# Changing a Minibinder Against a Cytochrome c Domain-Containing Protein

The target is a cytochrome c domain-containing protein from Burkholderiaceae.

Target sequence: MKIRLNSFALAGVLLAGTMGAASGAPADATTTASANVPSFDNAQVAHGKSLYSSACAKCHGASLQGMAGPALSGPAFAPTGHSHLTIGGIYKYMSSNMPADRPGQMKDQEYADIMAFLLYSNGYRPKATKLTADMARTSSTPLVAGPGQ

Starting binder sequence: SEEKERRLRLWRRALRMLKQLLRNALRAYGEEYDEPVEPYDGIPGLVFSEEDYKKFPREELKKIIRLLKRMVREMKAKIRELEAQ

Structure prediction before any mutation:
Amino acid sequence: MKIRLNSFALAGVLLAGTMGAASGAPADATTTASANVPSFDNAQVAHGKSLYSSACAKCHGASLQGMAGPALSGPAFAPTGHSHLTIGGIYKYMSSNMPADRPGQMKDQEYADIMAFLLYSNGYRPKATKLTADMARTSSTPLVAGPGQ
Amino acid sequence: SEEKERRLRLWRRALRMLKQLLRNALRAYGEEYDEPVEPYDGIPGLVFSEEDYKKFPREELKKIIRLLKRMVREMKAKIRELEAQ
């Protein structure tokens, strides 16, 4: 079910006796996917988007669709359910090898902001806590499609 | 210096990746690359293959080849300049 509208109809706390008590199953799937991803915030998504546009888009496409380099969104990058790629693995590869014309020359936190933009672009939602470079580097979370995909 | 040597290692590694991509794109276009291509140890599946490049329309593949040729040329120039310092 891709429709988020039903969770409003299913929420039960404010409406005693609503059928919202039955919404636990959809929340379980959504919560499980979100709980495994390191947190990132809105400012990082915005800054990461700007960095991506100036340093990455010429090879990976303005819409992350892939050009000279592979797609950075969709099932080829973040498949449904299972992946051998981890957020930490992608961060470490990117921070050493990208952008290809000046590899490893962005700041560690700039790579984390780009990672936040990639996560957002693959269906993960921002939260209040910033994604630090150390959190990104050490994440063993598989890079799979987020709930908003 | 240590900083110079570190930068040269990163730039030479990037050049290996770019040459491998250029060879793959040229082969997909029906052409051969006339320079040696050294091994590149990137993550499998994150380096586009000839088969991946064949999926592009020929007009788009020409633009990709033009970009890769420019990036290879510019990286070679950057490495030469740094080596001379």

All structures and binding effects described here come from computation, not from measurement.

## Design 1: Positions 13 and 53

When the starting binder takes two changes, R to Q at position 13 and Y to W at position 53, predicted binding gets much worse. In the starting design, R13 in the first helix forms a hydrogen bond with target N97. Y53, in the second helix, rests against target A68 and hydrogen bonds to its backbone.

The variant has no reliable modelled pose. Glutamine has less reach than arginine, and tryptophan lacks the tyrosine hydroxyl, so either change could cost a hydrogen bond. The starting binder remains the working design.

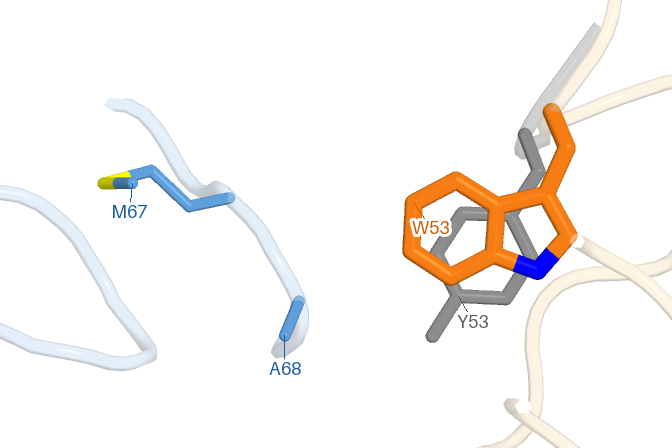
Y to W at position 53 near target M67 and A68, with the old side chain in gray, the new one in orange and target residues in blue. Each close-up shows one of several predicted models, with close polar atoms joined by dashes; the text goes by what most predictions agree on, which may be fewer bonds.

## Design 2: Position 43

Under a change of I to K at position 43, the predicted affinity drops sharply. Binder I43 sits in a loop and lies against target Y93, whereas the lysine only grazes Y93 and target M1 and K2. A branched hydrocarbon probably covers the aromatic ring better than a flexible chain with a charged tip. The working design keeps I43.

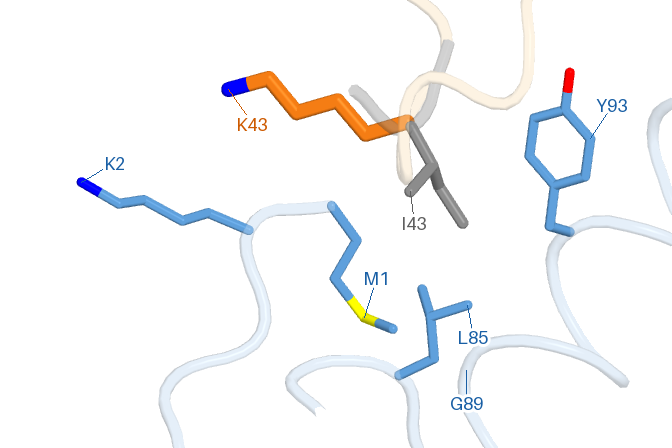
I to K at position 43, with target M1, K2, L85, G89 and Y93.

## Design 3: Position 71

Applied to this binder, M to W at position 71 is predicted to be highly detrimental. M71, in the binder's third helix, fits against target C59, A100 and D101. With tryptophan, no dependable placement on the target emerges. Methionine is slender and can bend between neighbors, so a rigid double ring may be too much for this space. The change is discarded.

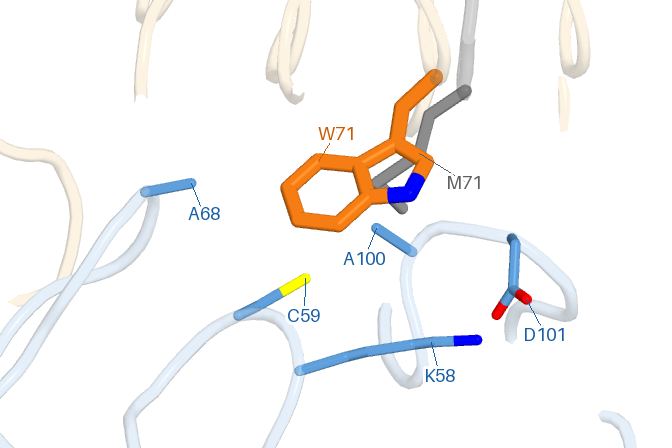
M to W at position 71, with target K58, C59, A68, A100 and D101.

## Design 4: Positions 43 and 67

Compared with the working design, the binder carrying I to L at position 43 and L to A at position 67 shows a large loss of predicted affinity. Before the changes, binder I43 contacts target Y93, while binder L67, in the third helix, only skims target K58, C59 and A68. Afterward, the arrangement of the complex is uncertain.

Leucine preserves the size and nonpolar character of position 43, whereas alanine removes bulk that may support the binder's own fold. This pair cannot separate the two effects, and neither change is kept.

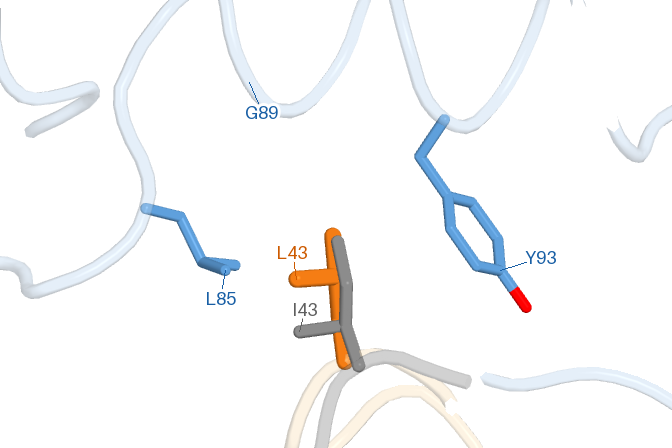
I to L at position 43, with target L85, G89 and Y93.

## Design 5: Position 75

In the variant with M to F at position 75, the association with the target is predicted to be far weaker than in the working design. M75, one helical turn beyond binder M71, leans against target D101. The phenylalanine variant does not settle into a trustworthy pose. Both side chains are hydrophobic, which suggests that the difficulty lies in the shape and stiffness of the ring. M75 stays.

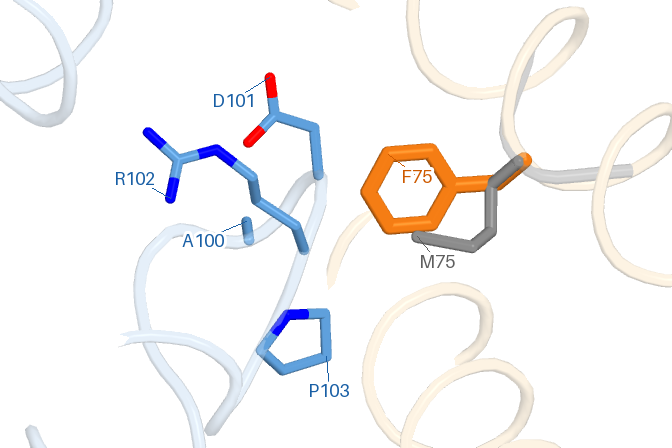
M to F at position 75, with the variant laid onto the earlier design's pose beside target A100, D101, R102 and P103.

## Design 6: Position 11

The variant with W to Q at position 11 outperforms the working design in predicted binding. W11, in the binder's first helix, contacts target P103, and the smaller, polar glutamine keeps that contact.

The new interactions appear elsewhere. Binder R6 gains a hydrogen bond to the backbone of target G104, binder L10 meets target P103, and binder L46 meets target P70. Removing the bulky ring may let the binder settle more closely against these target loops. The Q11 variant becomes the working design.

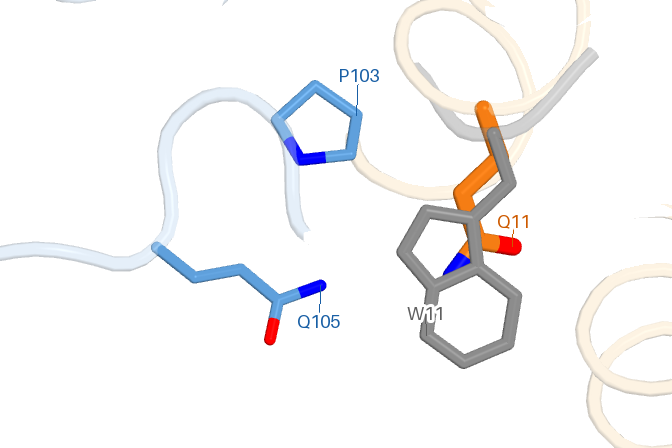
W to Q at position 11, with target P103 and Q105.

## Design 7: Positions 42 and 56

With G to A at position 42 and F to N at position 56, predicted binding gets much worse. Both positions lie in binder loops: G42 has only marginal contact with target Y93, and F56 lies against target M67. The variant cannot be placed with confidence.

Asparagine offers a poor substitute for the nonpolar face that phenylalanine presents to methionine. Alanine may also restrict a backbone bend that glycine allows. Either could account for the loss, and both changes are dropped.

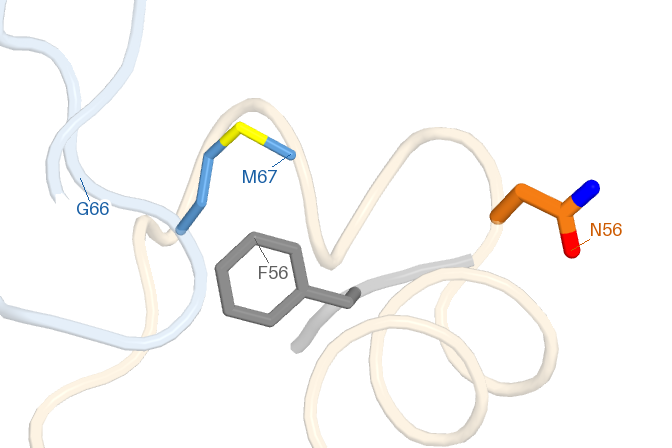
F to N at position 56, with the variant laid onto the earlier design's pose beside target G66 and M67.

## Design 8: Positions 48 and 68

Under F to H at position 48 together with L to Y at position 68, the predicted affinity moves downward. The binder's loop residue F48 covers target A68, G69 and P70. Histidine keeps the G69 and P70 contacts and forms hydrogen bonds to the backbone of target M67 and G69. In the binder's third helix, Y68 touches target A68 as leucine does and adds a hydrogen bond to its backbone.

Meanwhile, binder R6 loses its bond to target G104, binder L46 leaves target P70, and binder Y53 no longer nestles against target A68. New hydrogen bonds must repay the cost of displacing water, and here they apparently do not offset what is lost. The working design is unchanged.

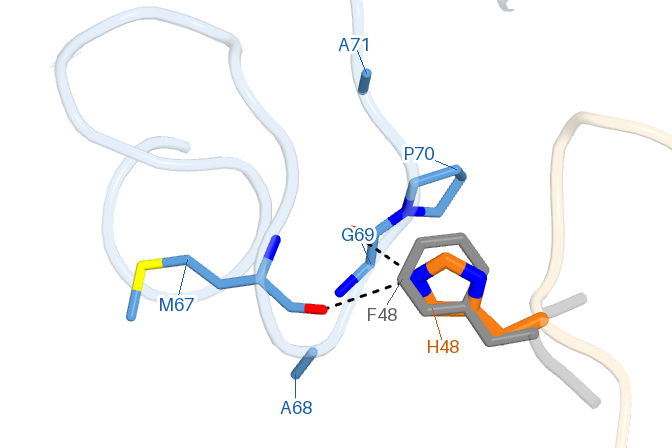
F to H at position 48, with target M67, A68, G69, P70 and A71.

## Design 9: Positions 18 and 71

Applied together, L to Q at position 18 and M to R at position 71 are predicted to be severely detrimental to binding. L18, in the binder's first helix, only brushes target A100, while binder M71 lies against target C59, A100 and D101. No convincing complex is modelled for the variant.

Arginine might seem a natural partner for the acidic D101, but it also brings bulk and charge toward C59 and A100. Glutamine could separately disturb the binder's hydrophobic interior, so the loss cannot be assigned to arginine alone. Neither change is retained.

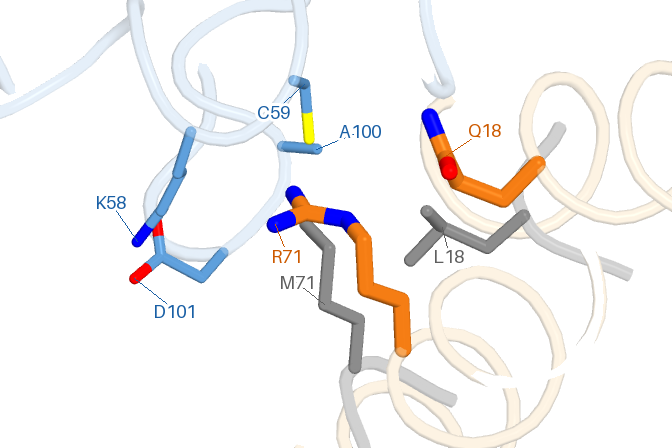
M to R at position 71 and L to Q at position 18, with target K58, C59, A100 and D101.

## Design 10: Positions 14 and 46

Relative to the working design, the binder carrying A to V at position 14 and L to I at position 46 shows a steep loss of predicted affinity. A14, in the binder's first helix, touches target P103, and valine extends the contact to target N97 and A100. In the binder loop, isoleucine hardly reaches target P70, which L46 contacts. The bond from binder R6 to target G104 disappears, as does the contact of binder M71 with target D101.

Touching more residues need not mean fitting better. Valine may wedge the helix away from the target, or isoleucine's branching may unsettle the loop. Both changes are set aside.

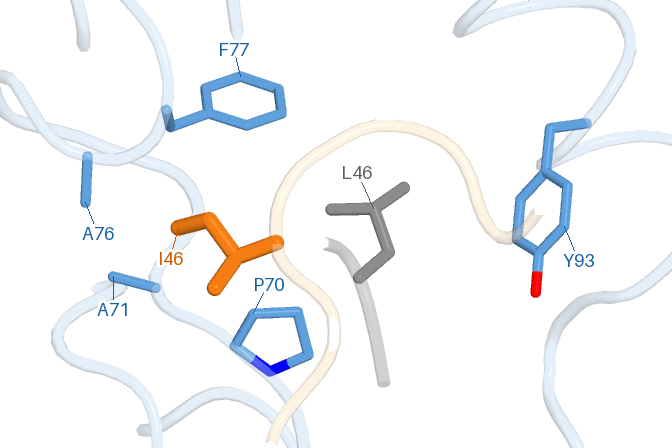
L to I at position 46, with target P70, A71, A76, F77 and Y93.

## Design 11: Position 10

In the variant with L to K at position 10, predicted binding is about as strong as in the working design. L10, in the binder's first helix, contacts target S96 and P103, and lysine keeps only P103. Binder R6 also loses its hydrogen bond to target G104, which suggests that this bond contributes little by itself. Lysine's hydrocarbon stem can plausibly lie against the proline while its charge stays in water. The working design retains L10.

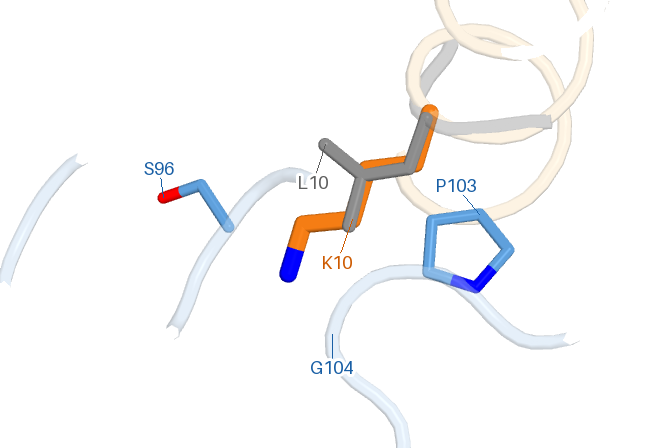
L to K at position 10, with target S96, P103 and G104.

## Design 12: Position 64

The variant with I to V at position 64 underperforms the working design in predicted binding. I64, in the binder's third helix, spans target M67 and A68, but valine, one carbon smaller, reaches only A68. Binder L46 also loses its contact with target P70, and binder Y53 its close fit against target A68. The shorter side chain appears to loosen the fit along this target loop, so I64 stays.

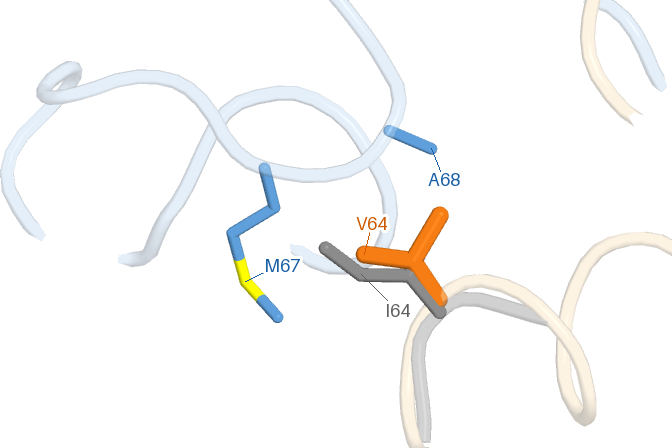
I to V at position 64, with target M67 and A68.

## Design 13: Position 71

When it comes to M to H at position 71, predicted binding gets worse. Where methionine fits against target C59, A100 and D101, histidine makes only glancing contact with target K58, C59 and D101. Other contacts lapse too: binder L46 with target P70, binder F48 with target A68, and binder M75 with target P103.

Taken with the tryptophan and arginine variants, this suggests a site suited to a slim, flexible, nonpolar side chain. M71 is kept.

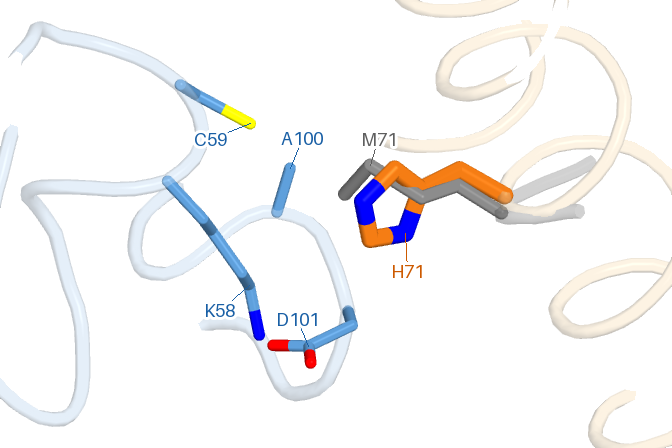
M to H at position 71, with target K58, C59, A100 and D101.

## Design 14: Position 43

Under I to V at position 43, the predicted affinity is essentially unmoved. Valine preserves the contact with target Y93, although binder L46 loses its contact with target P70. The same shortening that hurts at position 64 is tolerated here, probably because a small branched hydrocarbon still covers enough of the ring. The working design continues with I43.

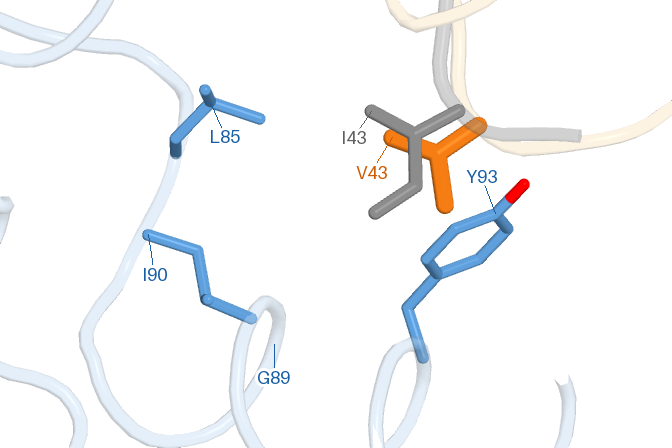
I to V at position 43, with target L85, G89, I90 and Y93.

## Design 15: Position 75

Applied to the working design, M to Y at position 75 is predicted to be strongly detrimental. Binder M75 now lies against both target D101 and P103, and replacing it with tyrosine leaves the binding pose unresolved. The result echoes that of phenylalanine: with or without a hydroxyl, an aromatic ring seems ill suited to this stretch of target loop. The change is not adopted.

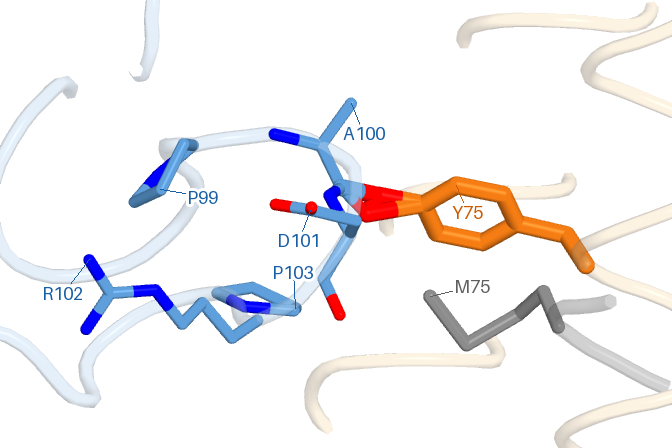
M to Y at position 75, with target P99, A100, D101, R102 and P103.

## Design 16: Positions 43 and 48

In comparison to the working design, the binder carrying I to L at position 43 and F to P at position 48 shows a gain in predicted affinity. Leucine keeps the contact with target Y93 and also reaches target L85. Proline gives up phenylalanine's contact with target A68 but stays against G69 and P70.

Leucine may extend the hydrophobic contact, and proline may stiffen the binder loop, but neither is tested alone. Leucine's presence here does suggest that L to A at position 67 is the likelier source of the loss in design 4, although the surrounding sequence differs. Both changes enter the working design.

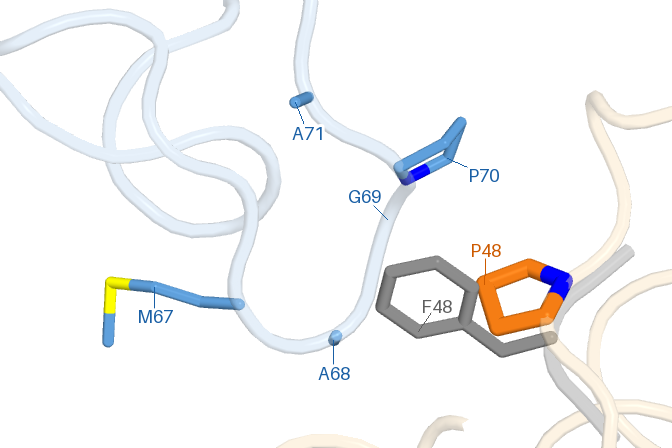
F to P at position 48, with target M67, A68, G69, P70 and A71.

## What the target wants from a binder

Design 16 is the best overall. It carries W to Q at position 11, I to L at position 43 and F to P at position 48. Its interface is modelled with confidence, and it is predicted to bind far better than the starting design.

Final binder sequence: SEEKERRLRLQRRALRMLKQLLRNALRAYGEEYDEPVEPYDGLPGLVPSEEDYKKFPREELKKIIRLLKRMVREMKAKIRELEAQ

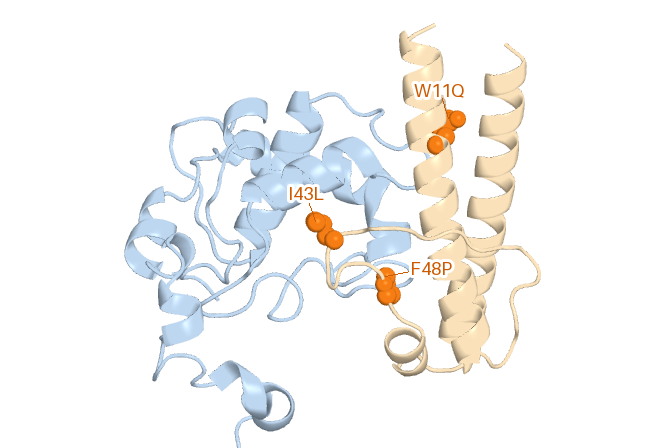
The whole final complex, with the target in pale blue, the binder in pale orange and the side chains that differ from the start as orange spheres.

Along the target loop from M67 to P70, the predictions favor largely nonpolar cover, supplied by binder L46, P48, Y53, F56, I64 and L68, with Y53 also bonding to the target backbone. Position 64 favors the reach of isoleucine over valine, while position 48 does not require an aromatic ring. Beside target Y93, binder position 43 favors a branched hydrocarbon over lysine.

Around target C59 and the loop from M98 to P103, the favored design presents flexible M17, M71 and M75 and a small A14, with glutamine preferred to tryptophan at position 11. Position 10 tolerates lysine. Hydrogen bonds link binder R13 to target N97 and binder Y40 to target Y93, and binder K78 and R6 to the backbone of target D101 and G104, respectively, though none is shown to be essential on its own.

The predictions argue against rings at binder positions 71 and 75 and against lysine at position 43. Less directly, through the paired changes, they caution against shrinking binder L67 or giving up close nonpolar contacts for polar ones.